# Tuning a nanobody against a response regulator

Target, a response regulator or one domain of it: MNKKYQIAVVDDETEILDLLNRFLSRNPIFSISSFSNPVTALEHITEGKYDLVMLDIMMPQMNGIDVLEKIKDKNDKQKVIMMTAYSTLDKVLKAHKVGATNYVMKPFSSLDSLEKKILEVLAER

Starting nanobody (VHH): QLQLVESGGGLVQAGGSMRLSCAASRNIADFFVGWHRQAPGKQRELVAKIFDDDTRYADSVKGRFTISRDNTKNTVYLQMNSLKVEDTAVYYCAATDYEKNEYYWGQGTQVTVSS

Folding the sequences together gives this model.
């Protein structure tokens, strides 16, 4: 029986949501839920059952580090990939030491590489 | 505590320009700052955001709007050019203190673009 992974994508740039939804939905093992509003996203993530959350950092409405902390407070085993730009990477690392969470850089260098990273994180215990 | 006050809105003819200002009550150089807008009956949506020298825009405004800041005045601007009727909305300034995980909204300023 093929497992279908539930993935939440949180990014206030709707163009990123559209890109990831179109690309990842090509693989039938993924079910994508997209959120442009981090407050709404947090409500669904803490109530729902997502195998992975992909989470933007630079969101002026509610920064992604705060969202991450609230997700982990509810479920410390929730798998999260942070989506960051070079300009914010150092600030994330100050808040979370090595091994605190997984990161990918925007713009994505390769969508195939991003999918491979997603599958690797989903396979982690 | 931080207060954000938007100004510069009003009525403008399509094709025109307008500059919005978001004045902060204290230094916001290290904040994630953005402009959002909400048309009647619609959800609030991101228009533009800035952190340090990194600026991002919604596709619907890219090439027409420019976000910038003046840290000596604790102010972030939105320069809106080539305005369209669909840009009509209340524009809100939002800021997040990255270090303290605190976030703030202004009260909004109305932009109305007439045909």

The site is formed largely by the target's loops. Ile57, Met58 and Pro60 offer a hydrophobic patch, flanked by an acidic cluster (Asp12, Glu13, Asp56) and a polar rim that includes Asn63, Asp66, Ser87, Thr88 and Lys91. The nanobody meets it with all three CDRs and part of its framework.

Residues are numbered sequentially along each chain, not by an antibody scheme, and every substitution is in the binder. All structures and binding effects here are computed, and would need testing at the bench.

## 1. Phe32Leu

Phe32Leu in CDR1 lowers predicted affinity relative to the starting design. The phenyl ring lies against the target's Ile57, Met58, Pro60, Asn63 and Thr88, whereas the leucine variant cannot be placed reliably. A smaller side chain probably leaves part of this patch uncovered.

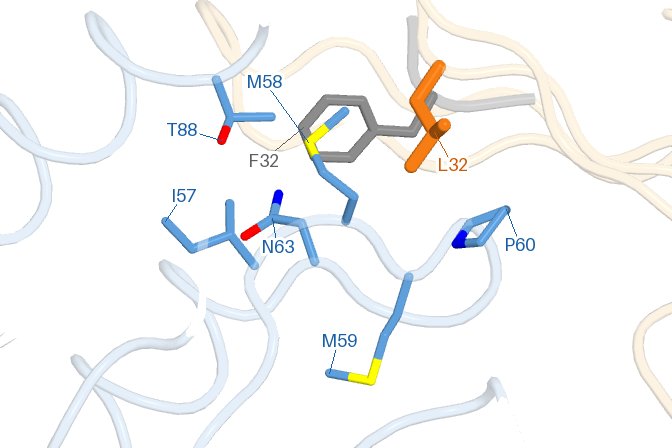
Phe32Leu near target Ile57, Met58 and Pro60, with the old side chain gray, the new one orange and target residues blue. Each close-up shows one of several predicted models, with close polar atoms joined by dashes; the text goes by what most predictions agree on, which may be fewer bonds.

## 2. Asn101Ser

Predicted affinity rises with Asn101Ser in CDR3. Asparagine hydrogen-bonds to the target's Asn63 and Glu69 and rests against Asp66; serine hydrogen-bonds to Asp66 instead. Binder Phe32 also gains contact with target Met59, and binder Phe51 and Asp54 settle against target Ser87. The shorter polar side chain may let the loops seat more closely. This variant becomes the current lead.

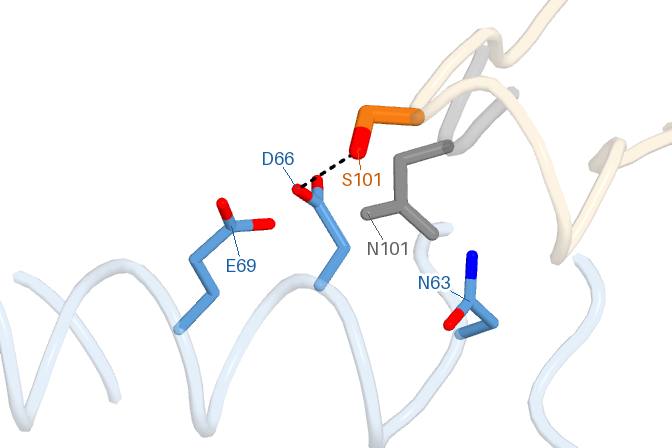
Asn101Ser beside target Asn63, Asp66 and Glu69.

## 3. Phe51Leu

With Phe51Leu in CDR2, predicted affinity is lower than in the current lead. Phenylalanine spans the target's Met58, Ser87 and Thr88, but leucine reaches only Met58. Amid other shifts, binder Ala94 loses target Pro60. The ring's breadth seems useful for bridging the two target loops.

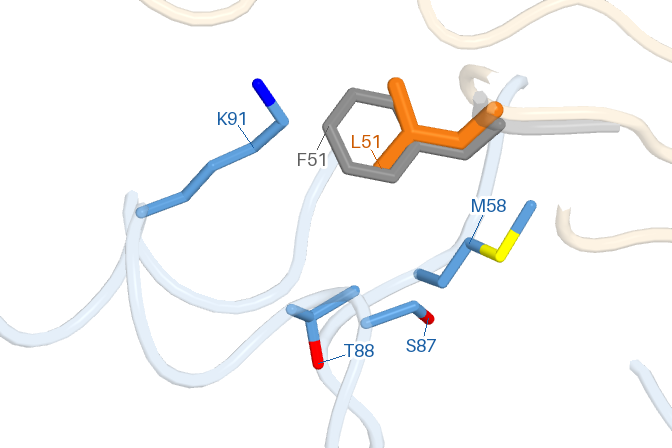
Phe51Leu with target Met58, Ser87, Thr88 and Lys91.

## 4. Tyr98Phe/Ser101Leu

Predicted affinity falls sharply with Tyr98Phe/Ser101Leu in CDR3. In the current lead, Tyr98 leans on target Lys91 and Ser101 hydrogen-bonds to target Asp66; the variant yields no dependable complex. Both hydroxyls are gone, and leucine is a poor partner for a carboxylate, but either substitution could be responsible.

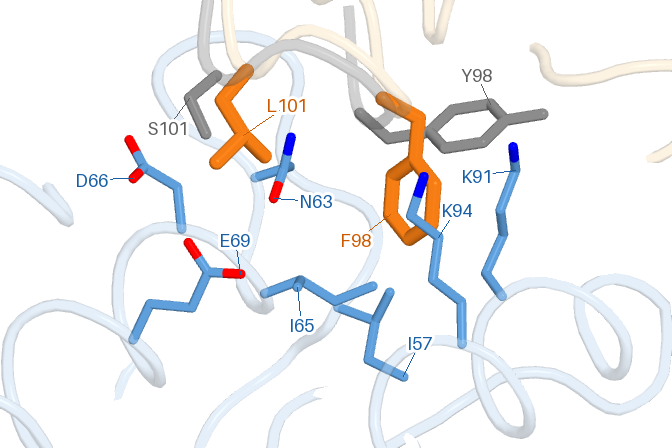
Tyr98Phe/Ser101Leu near target Asn63, Asp66, Glu69 and Lys91.

## 5. Phe32Val/Tyr98Asn

Phe32Val/Tyr98Asn gives much lower predicted affinity. It removes the rings that cover the target's hydrophobic patch and Lys91, and the binder's placement becomes uncertain. Shrinking both side chains plausibly leaves too little nonpolar surface here, although their effects cannot be separated.

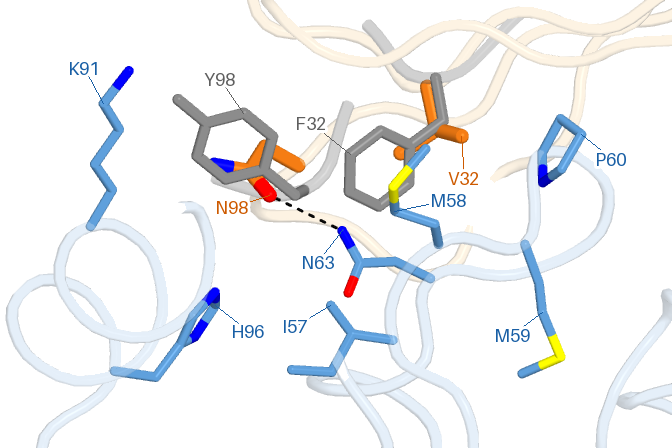
Phe32Val/Tyr98Asn with target Ile57 through Pro60, Asn63 and Lys91.

## 6. Gly34Val

Gly34Val in CDR1 brings a steep fall in predicted affinity. Glycine only grazes target Pro60, and with valine no convincing binding arrangement emerges. A branched side chain may crowd the proline or disturb the nanobody's own packing, so a light contact need not mean there is room to fill.

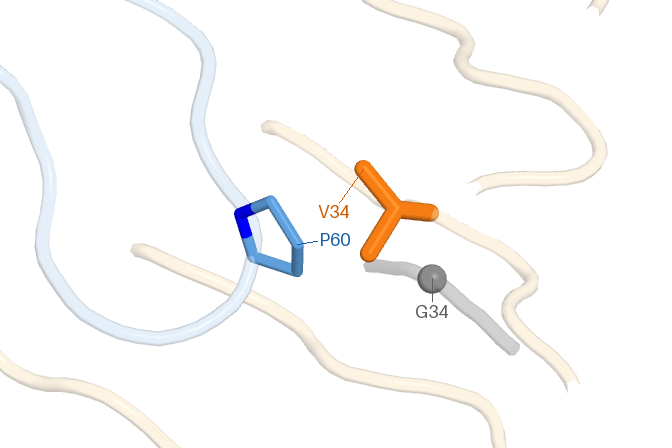
Gly34Val next to target Pro60.

## 7. Thr96Phe/Tyr103Lys

Predicted affinity is far lower for Thr96Phe/Tyr103Lys in CDR3. Thr96 hydrogen-bonds to the backbone of target Pro60 and touches Met62 and Asn63, while binder Tyr103 lies against that same methionine. The variant's contacts are unresolved. Phenylalanine cannot supply the hydrogen bond and lysine replaces a flat ring with a flexible charge, so both could contribute.

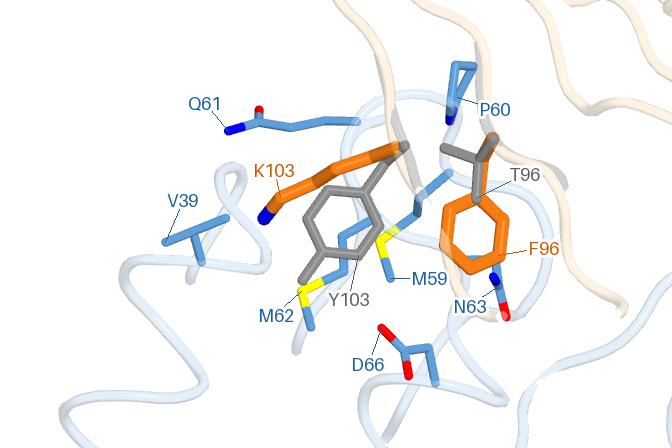
Thr96Phe/Tyr103Lys laid onto the earlier design's pose, near target Pro60, Gln61, Met62 and Asn63.

## 8. Phe32Leu/Tyr103Phe

With Phe32Leu/Tyr103Phe, predicted affinity falls a long way. Phe32 covers the target's hydrophobic patch and Tyr103 meets target Met62, but the variant has no trustworthy orientation. Leucine may expose the patch as suspected in step 1; the cost of losing the tyrosine hydroxyl is not isolated.

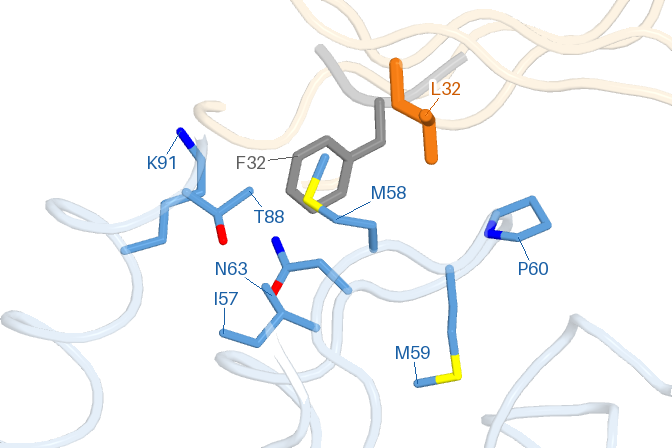
The Phe32Leu substitution with target Ile57 through Pro60, Asn63, Thr88 and Lys91.

## 9. Phe51Glu

Phe51Glu lowers predicted affinity severely. The ring's contacts with target Met58, Ser87 and Thr88 give way to a poorly defined complex. Glutamate is costly to strip of water against a methionine, which may explain why it fares worse than leucine, a residue that at least stays hydrophobic.

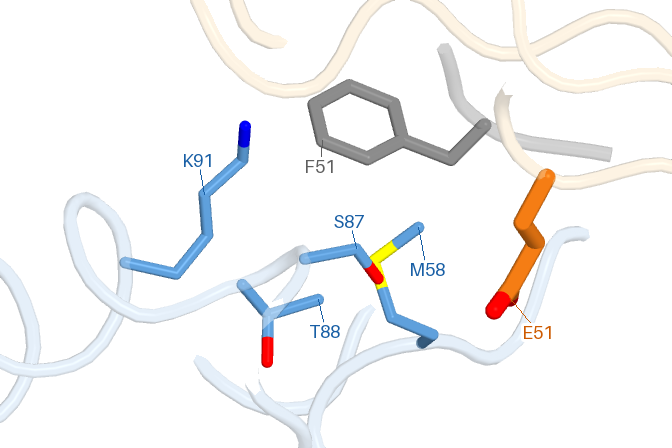
Phe51Glu facing target Met58, Ser87, Thr88 and Lys91.

## 10. Val33Leu

Predicted affinity falls with Val33Leu in CDR1. Either side chain merely brushes target Pro60, so the effect appears indirect. Binder Phe51 and Asp54 lose their contacts with target Ser87, including a hydrogen bond. New interactions, among them a salt bridge from binder Asp52 to target Lys91, apparently do not compensate.

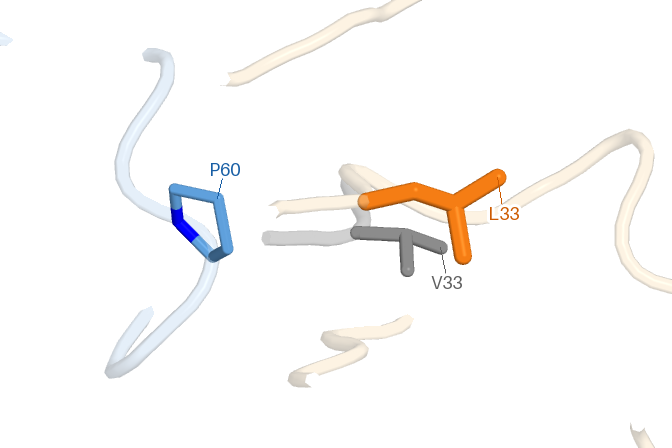
Val33Leu near target Pro60.

## 11. Phe32Leu/Tyr98Trp

Predicted affinity is higher with Phe32Leu/Tyr98Trp. Leu32 keeps the target's Met58, Met59 and Pro60 but gives up Ile57, Asn63 and Thr88. Trp98 takes over those very residues, retains the tyrosine's contact with Lys91 and adds Ile65. Elsewhere, target Met58 exchanges binder Phe51 for Asp54 and Arg56, and binder His36 meets target Pro60.

The large indole seems to cover what leucine vacates, which would explain why Leu32 fares poorly alongside Tyr98 in steps 1 and 8. Tryptophan is not tested alone, so the gain belongs to the pair. Both join Ser101 in the current lead.

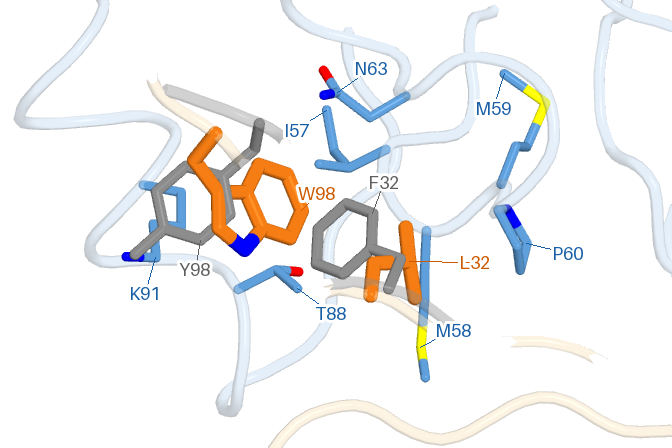
Phe32Leu/Tyr98Trp with target Ile57 through Pro60, Asn63, Thr88 and Lys91.

## 12. Ile50Tyr

Ile50Tyr in CDR2 leaves predicted affinity far below that of the current lead. Both residues make only glancing contact with target Met58. That methionine loses binder Asp54 and Arg56 and regains Phe51, while binder Tyr103 gains hydrogen bonding to target Asn63. These mixed changes do not explain so large a fall.

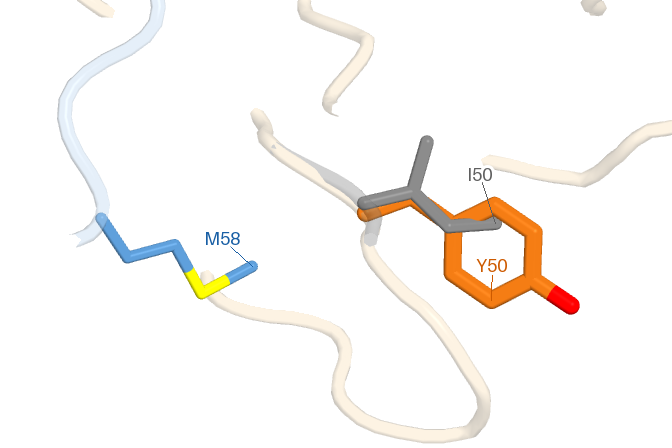
Ile50Tyr beside target Met58.

## 13. Leu32Pro/Ala95Trp

Predicted affinity falls steeply for Leu32Pro/Ala95Trp. Leu32 sits on the target's Met58, Met59 and Pro60, and Ala95 in CDR3 just reaches that proline; the variant cannot be positioned with confidence. Proline could distort CDR1, tryptophan could be too bulky for the base of CDR3, or both.

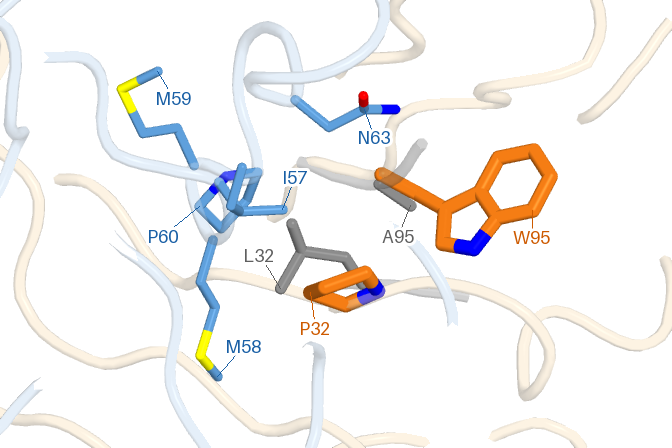
Leu32Pro/Ala95Trp superimposed on the earlier design's pose, with target Ile57 through Pro60 and Asn63.

## 14. Glu99Asp

Glu99Asp in CDR3 leaves predicted affinity essentially unchanged. Neither acid makes lasting contact with the target, so shortening the side chain probably matters little. Binder Trp98 loses target Ile65 without evident cost. The current lead keeps Glu99.

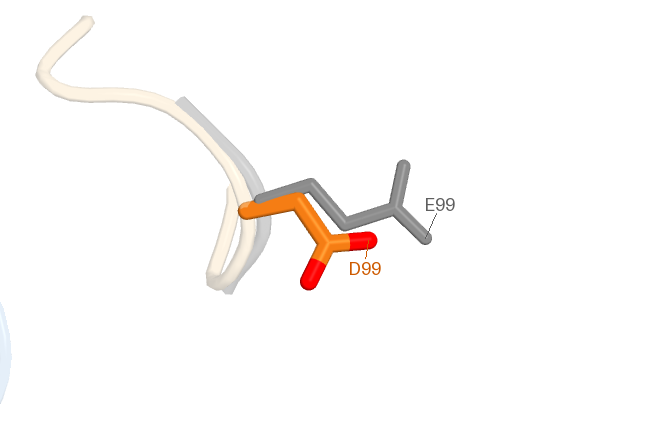
Glu99Asp, with no target residue near enough to draw.

## 15. Leu32Glu/Asp54Arg

Leu32Glu/Asp54Arg makes predicted affinity much lower. In the current lead, Leu32 covers the hydrophobic patch, and Asp54 in CDR2 touches target Met58 and hydrogen-bonds to Ser87. The variant gives no reliable structure of the complex. A charge on the patch and a long arginine beside Ser87 are both plausible causes.

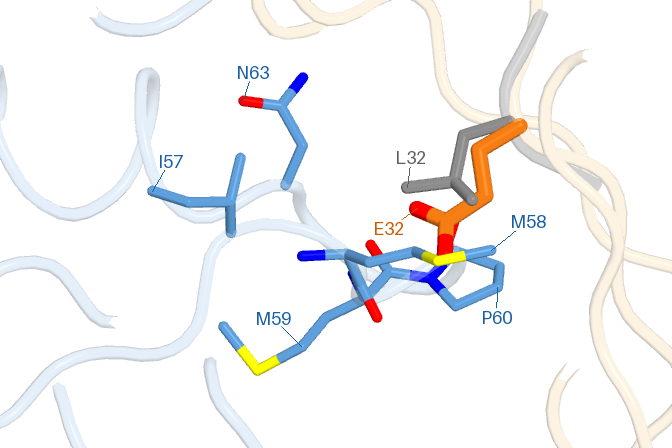
The Leu32Glu substitution laid onto the earlier design's pose, near target Ile57 through Pro60 and Asn63.

## 16. Asp52Arg

Predicted affinity holds about level with Asp52Arg in CDR2. Aspartate has no persistent target partner, while arginine forms a salt bridge with target Asp90 but also approaches the positive Lys91. Binder Phe51 loses contact with that lysine. Gains and losses may cancel, and the substitution is not kept.

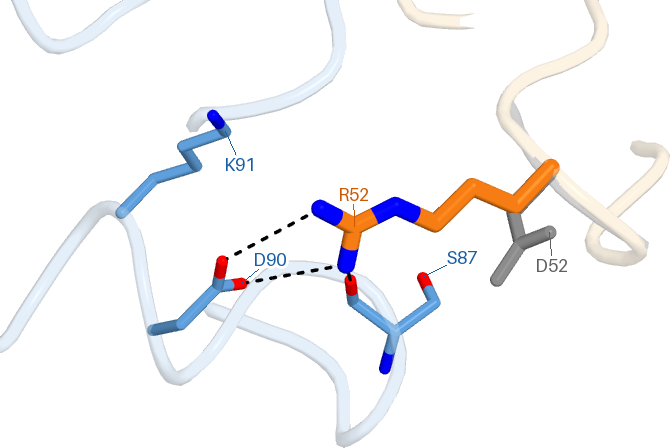
Asp52Arg with target Ser87, Asp90 and Lys91.

## 17. Lys49Asp

Lys49Asp in CDR2 causes a large fall in predicted affinity. Lysine forms salt bridges with the target's Asp12, Glu13 and Asp56, hydrogen-bonds to the Met58 backbone and lies along Pro60. With aspartate, no credible binding mode remains. Putting a short, negative side chain at an acidic cluster most likely turns attraction into repulsion.

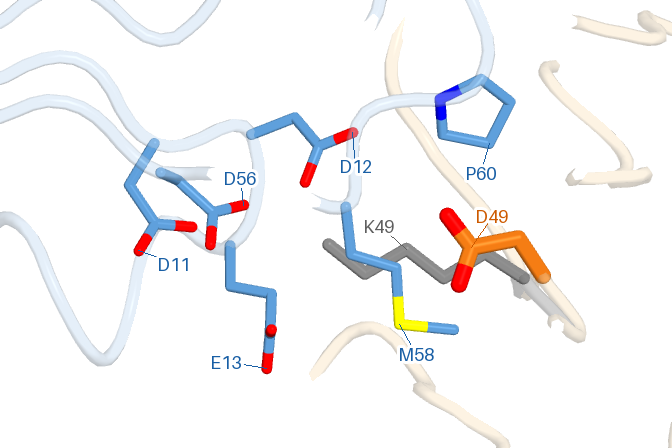
Lys49Asp overlaid on the earlier design's pose, with target Asp12, Glu13, Asp56, Met58 and Pro60.

## 18. Asp97Tyr

Predicted affinity is much lower with Asp97Tyr in CDR3. Asp97 hydrogen-bonds to target Asn63 through its own backbone, and the variant's placement is too uncertain to interpret. Tyrosine has the same backbone groups, so that contact alone does not explain the result; a change in loop shape might.

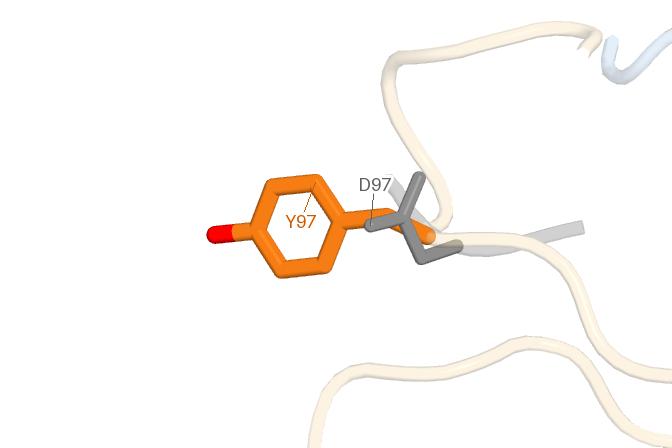
Asp97Tyr, with no target residue close enough to be shown.

## The resulting design

The best design overall is the one from step 11, carrying Phe32Leu/Tyr98Trp/Asn101Ser. Its predicted affinity is far higher than that of the starting nanobody, and its interface is modelled with confidence.

Final sequence: QLQLVESGGGLVQAGGSMRLSCAASRNIADFLVGWHRQAPGKQRELVAKIFDDDTRYADSVKGRFTISRDNTKNTVYLQMNSLKVEDTAVYYCAATDWEKSEYYWGQGTQVTVSS

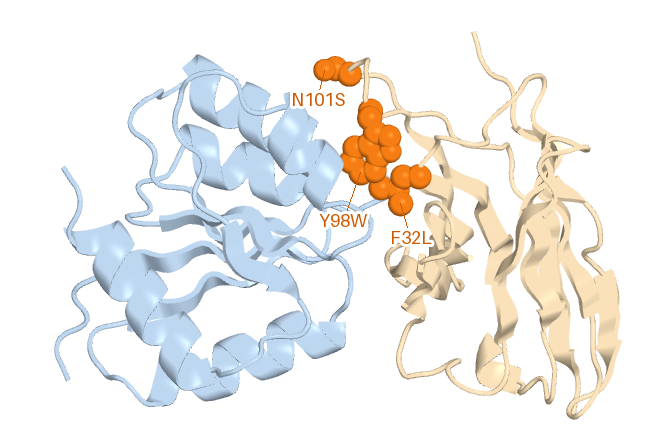
The whole final complex, with the target pale blue, the binder pale orange and the side chains that differ from the start as orange spheres.

## What this target wants from a binder

The predictions favor broad nonpolar coverage of the target's loop from Ile57 to Pro60, extending toward Thr88 and Lys91. Binder positions 32 and 98 share this job and are best chosen together. With tyrosine at 98, phenylalanine is preferred at 32, but leucine paired with tryptophan does better still. At binder position 51, an aromatic ring is favored over leucine and strongly over glutamate.

The target's acidic cluster appears to call for positive charge, supplied by binder Lys49 with support from Arg56. Along the polar rim, the favored design uses short polar side chains: serine rather than asparagine at binder position 101, Asp54 against target Ser87, and Thr96 against target Pro60 and Asn63. Binder Tyr103 and Trp105 cover the edge around target Gln61. Positions 54, 96 and 103 change only in paired substitutions, and Arg56 and Trp105 are never varied, so their individual importance is less certain.

The predictions disfavor an acid at binder position 49 or against the hydrophobic patch, and they disfavor shrinking positions 32 and 98 together. They also argue against extra bulk at Val33, Gly34, Ile50, Asp97 and possibly Ala95, whose side chains may help shape the binder despite making little contact with the target. The substitutions tried at peripheral positions 52 and 99 are tolerated but bring no predicted gain, even when a new salt bridge forms.